Student: The target is a putative mannose-resistant/Proteus-like fimbrial protein, or possibly one domain of it, with this sequence: MSIISRMPLLTILALSFLPPPVLAYDVLVSVTGKLIGNTCTVSTDSKMQTVPLGNIATKQFGVSHGVSNIKTPFFINLEECGPTFTGVKIRFVGTPDGDAADLIKVDDGGATGVAVELLNKDEQPLALNRQTDVLGTPGAENVQMKFHARLAATGSPVSPGPVSAIATWVLEYQ

The starting binder is a nanobody, numbered sequentially along its chain: QVQLVESGGGLVQAGGSLRLSCAASGSLFDDNIVGWYRQAPGKQRELVAAILDDGGAAYADSVKGRFTLSRDNAKNTVYLQMNSLKPEDTAVYYCNVIDEEDYWGQGTQVTVSS

Where does it sit?

Tutor: Against the target's strands around R91, V93 and T168, the loop at T95 and P96, and a patch including K34 and K47. All structures and binding outcomes here are computed, not measured.

Student: The opening round makes two CDR3 substitutions, I98M and E100P. The binder's I98 packs against the target's V93 and T168, while E100 has no steady partner. Does the pair impair binding?

Tutor: No, predicted binding improves greatly, making this the current lead. The pose shifts: M98 meets V93 and V170, while P100 rests on E172 and hydrogen-bonds to R91 through its backbone. Salt bridges from the binder's E46 to K105 and D99 to R91 are lost. Proline may hold the loop in a useful shape, but this round can't divide the credit.

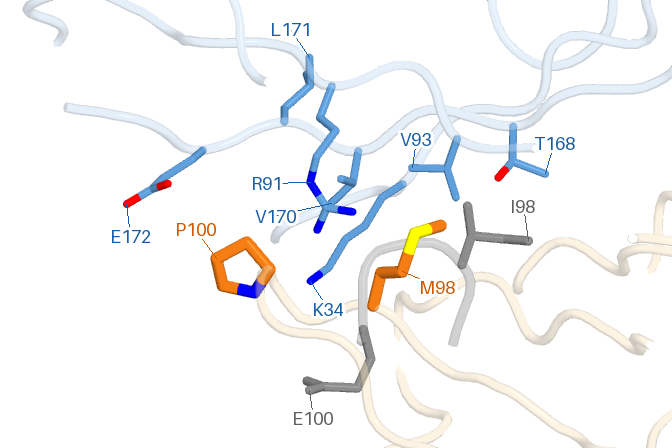
I98M and E100P near the target's R91, V93, V170 and E172, with the old binder laid onto the new pose; old side chains are gray, new ones orange and target residues blue. Here and below, any dashes link polar atoms that lie close in one sampled model; a bond that most other predictions lack is treated as absent in the text.

Student: In CDR2, L52 lies against the target's T32, K47 and M48. What's the verdict on L52I?

Tutor: Favourable: predicted binding improves, and this becomes the current lead. I52 keeps K47 and M48 but leaves T32. As the pose shifts, the binder's D53 gains a salt bridge with K47 and its I33 reaches T168, though D99 loses a bridge to K34. Isoleucine branches nearer the backbone, which may seat the loop better.

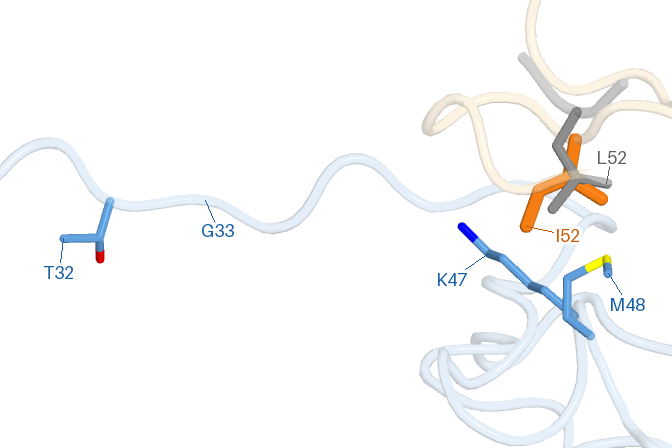
L52I beside the target's T32, K47 and M48.

Student: V34 in CDR1 has no steady target contact, and P100 engages R91 and E172. Would V34M with P100E disrupt binding?

Tutor: Yes, severely, in the prediction. No reliable pose emerges, so there are no new contacts to read. Losing proline is a plausible cause, but V34M could also contribute.

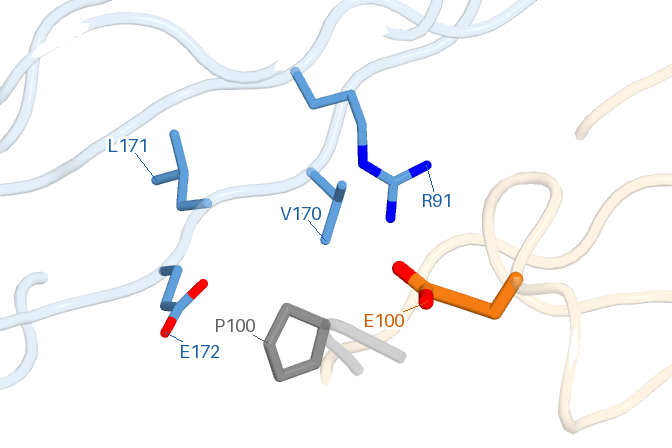
P100E near the target's R91 and E172, with the variant laid onto the earlier pose.

Student: Does P100V, changing only that partner of R91 and E172, impair binding?

Tutor: Yes, predicted binding is far weaker. V100 gives up both contacts and merely grazes the target's I36, and the D53 bridge to K47 disappears. Valine is similar in size, so proline's constrained backbone is probably what matters.

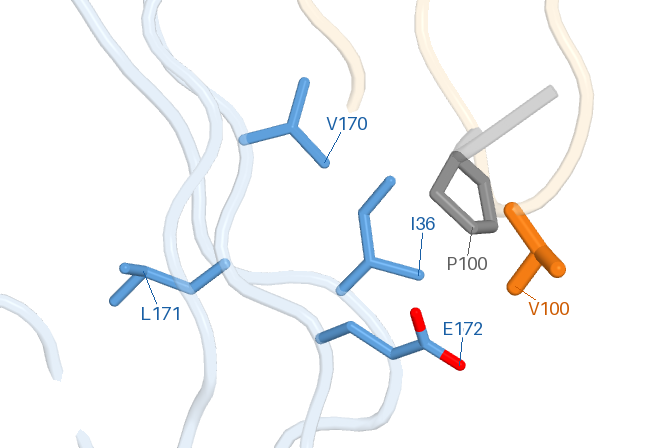
P100V among the target's I36, V170 and E172.

Student: D102 in CDR3 forms a salt bridge with the target's R91. What's the verdict on D102Q?

Tutor: Unfavourable, with much weaker predicted binding. Q102 only brushes R91 and V93, and P100 stops packing against E172. Neutral glutamine can't pair charges with arginine, and that pairing likely anchors the loop.

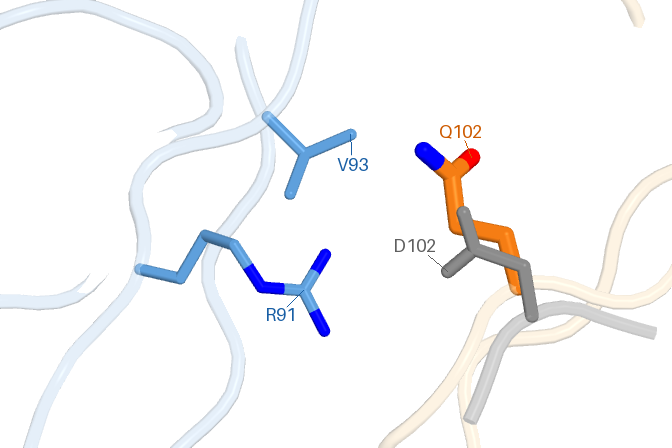
D102Q near the target's R91 and V93.

Student: Back in CDR2, I52 touches K47 and M48, and D53 pairs with K47. Would I52F with D53G disrupt binding?

Tutor: Yes, modelled binding falls sharply, and the binder finds no convincing placement. Added bulk and a lost charge are both suspects, which this round can't separate.

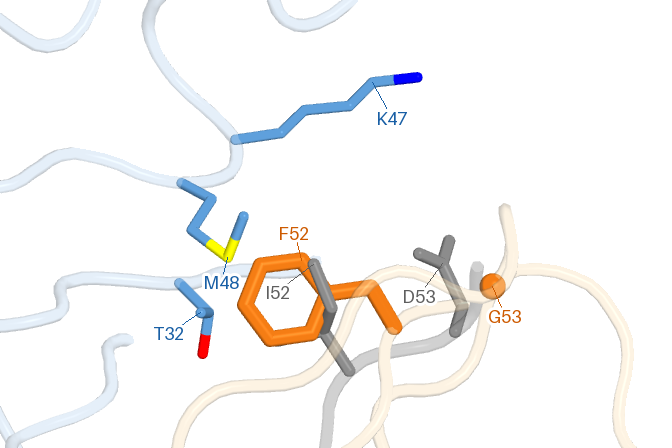
I52F and D53G near the target's T32, K47 and M48.

Student: Does I52F alone, at that same contact with K47 and M48, impair binding?

Tutor: Yes, predicted binding is far worse even with D53 retained. F52 still reaches both residues, but the pose moves, suggesting that the ring doesn't fit the space isoleucine occupies.

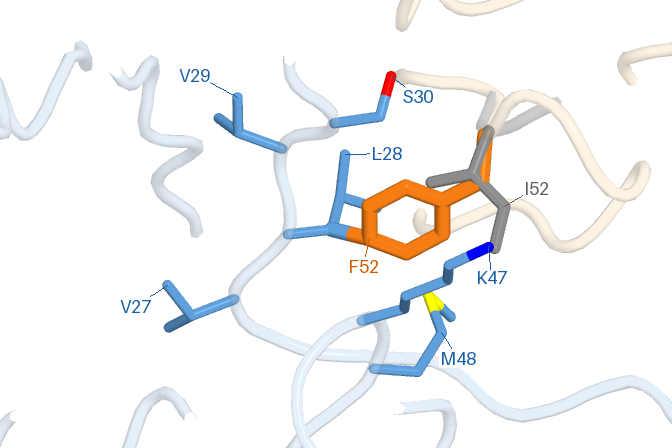
I52F near the target's S30, K47 and M48, with the old binder laid onto the new pose.

Student: What's the verdict on D53W, which replaces the acid paired with the target's K47?

Tutor: Unfavourable: binding is expected to weaken. W53 lies against G33, K34 and K47, and the binder's D54 takes up a salt bridge with K47. The extra packing and substitute bridge apparently don't make up for aspartate at 53.

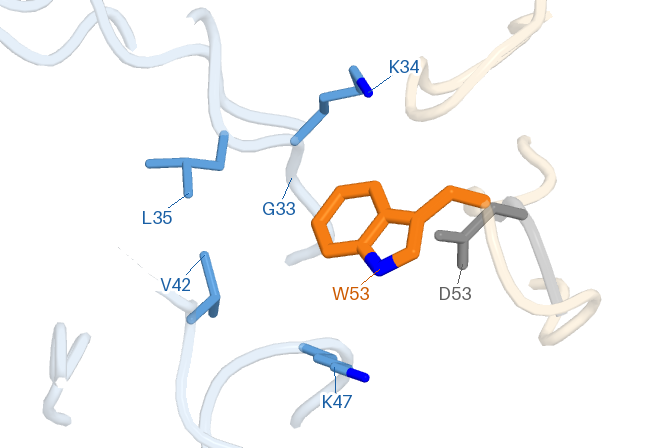
D53W beside the target's G33, K34 and K47.

Student: Would I52R, replacing the isoleucine against K47 and M48, disrupt binding?

Tutor: Yes, predicted binding suffers badly, with no dependable pose. Arginine is long and would bring a positive charge near the target's K47, so crowding and repulsion are both plausible.

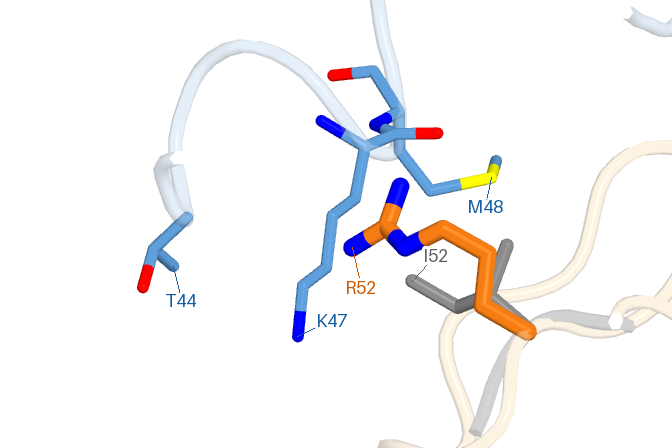
I52R near the target's K47 and M48, with the variant laid onto the earlier pose.

Student: G56 in CDR2 makes only glancing contact with the target's M48. Does G56V impair binding?

Tutor: Yes, computed binding is weaker. V56 does pack against M48, and the binder's D99 regains its bridge to K34, so the contacts don't explain the loss. Perhaps the turn needs backbone angles that glycine adopts more easily.

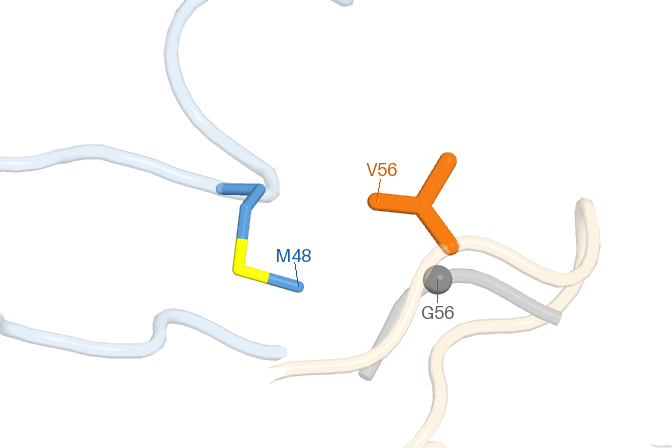
G56V beside the target's M48.

Student: What's the verdict on P100E by itself, again altering the contact with R91 and E172?

Tutor: Unfavourable, with a large predicted loss. E100 leaves both and settles against the target's I36. Proline's constraint is gone, and nearby E172 may repel the acid. Since this restores the starting residue, proline probably contributes to the opening round's gain.

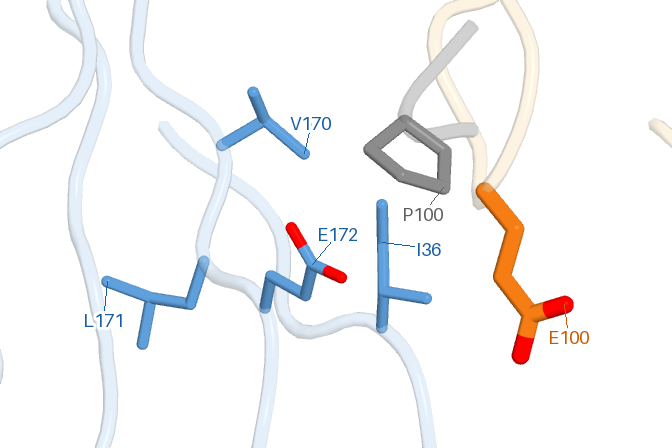
P100E among the target's I36, V170 and E172.

Student: Would P100Y, putting an aromatic ring where proline meets R91 and E172, disrupt binding?

Tutor: Yes, predicted binding drops steeply and the pose becomes uncertain. Valine, glutamate and tyrosine differ widely yet all fare poorly, which again points to proline's backbone shape.

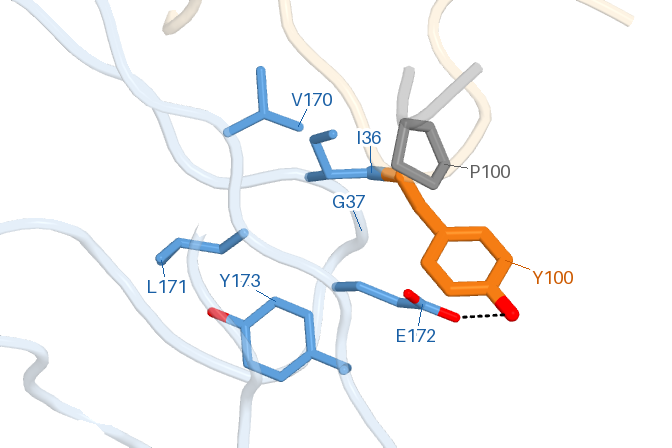
P100Y near the target's I36, V170, E172 and Y173.

Student: A50 in CDR2 just skims the target's T168. Does A50G impair binding?

Tutor: Yes, modelled binding declines. G50 has no steady target contact. So faint a contact hardly accounts for the loss; glycine may also loosen the strand supporting CDR2.

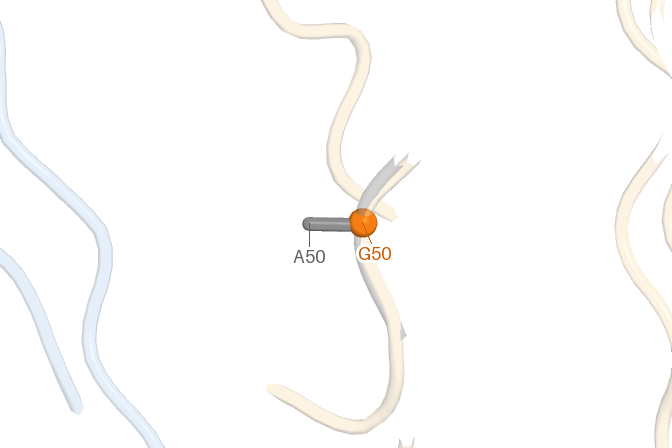
A50G with the old binder laid onto the new pose, and no target residue near enough to draw.

Student: M98 in CDR3 packs against the target's V93 and V170. What's the verdict on M98N?

Tutor: Favourable: predicted binding improves, so N98 joins I52 and P100 in the current lead. It touches the same valines, leaving the gain unexplained by contacts. A shorter side chain may fit more comfortably, despite being polar.

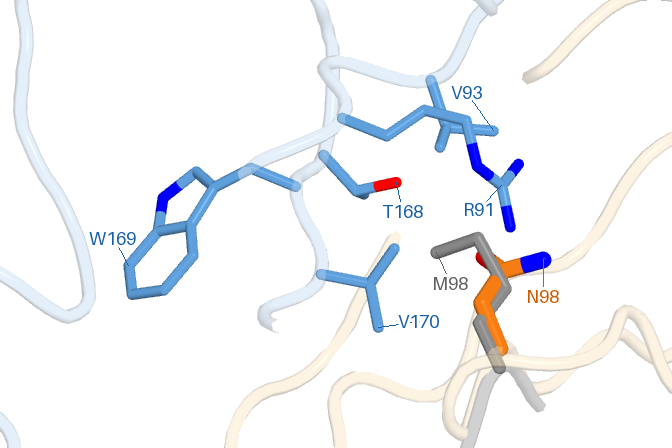
M98N beside the target's V93 and V170.

Student: I33 in CDR1 rests on the target's T168. Would I33V disrupt binding?

Tutor: No, predicted binding looks undisturbed. V33 still reaches T168, so isoleucine's extra carbon seems dispensable. With no clear gain, the current lead keeps I33.

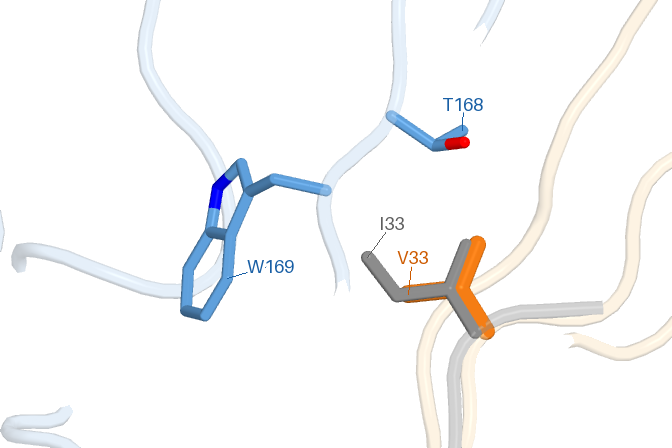
I33V near the target's T168 and W169.

Student: A58 in CDR2 lightly touches the target's M48 and I166. Does A58V impair binding?

Tutor: No, binding is predicted to stay about the same. V58 packs against S30 and I166 in a shifted pose, and D99 pairs with K34. The extra bulk seems to be accommodated without benefit, and A58 stays.

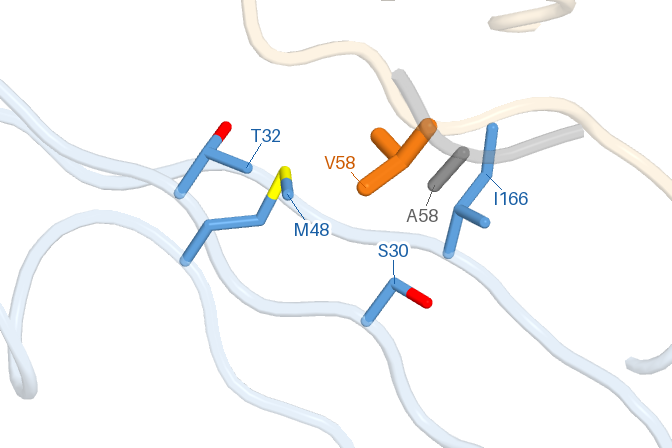
A58V among the target's S30, M48 and I166.

Student: What's the verdict on I52K, where isoleucine contacts K47 and M48?

Tutor: Unfavourable, with far weaker predicted binding and no trustworthy pose. Like arginine, lysine is long and positive, probably a poor neighbour for the target's K47.

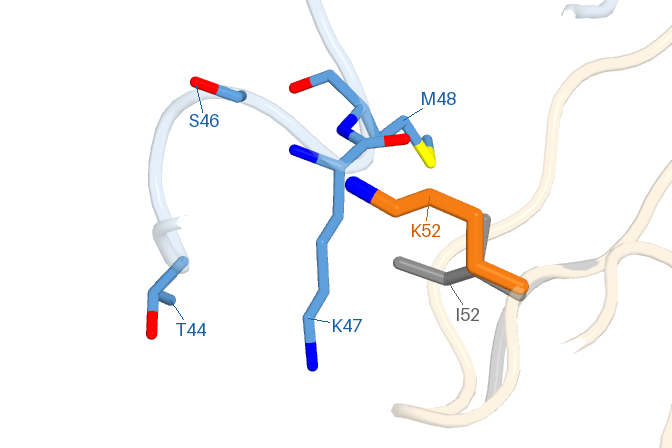
I52K near the target's K47 and M48, with the variant laid onto the earlier pose.

Student: Which design comes out best overall?

Tutor: The one carrying L52I, I98N and E100P relative to the start. It is predicted to bind far better, with a confidently modelled interface. Its sequence is: QVQLVESGGGLVQAGGSLRLSCAASGSLFDDNIVGWYRQAPGKQRELVAAIIDDGGAAYADSVKGRFTLSRDNAKNTVYLQMNSLKPEDTAVYYCNVNDPEDYWGQGTQVTVSS

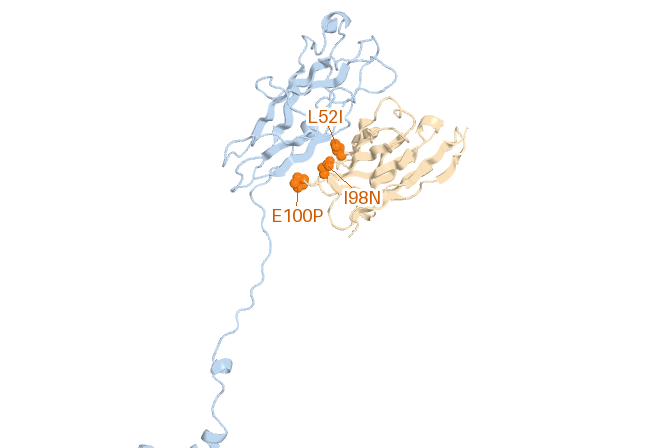
The final complex, with the target pale blue, the binder pale orange and side chains differing from the start as orange spheres.

Student: So what does this target want from a binder?

Tutor: The predictions favour acidic partners for two of its basic residues: D53 for K47 and D102 for R91. Beside each pair, shape matters. Position 52 does best with isoleucine against K47 and M48, and position 100 with proline against R91 and E172. Over the target's V93 and V170, asparagine beats methionine at 98, while isoleucine or valine at 33 serves for T168.

The framework contributes too, though no substitution tests it. The binder's Q44, E46 and L47 meet the loop at T95, L47 also reaches I166 and A167, and D61 hydrogen-bonds to D107 and S164.

The predictions argue against aromatic or positive residues at 52, replacing the proline or either of those paired aspartates, valine at 56 and glycine at 50. Extra packing alone is no guide: at 53, 56 and 58 it brings no predicted gain.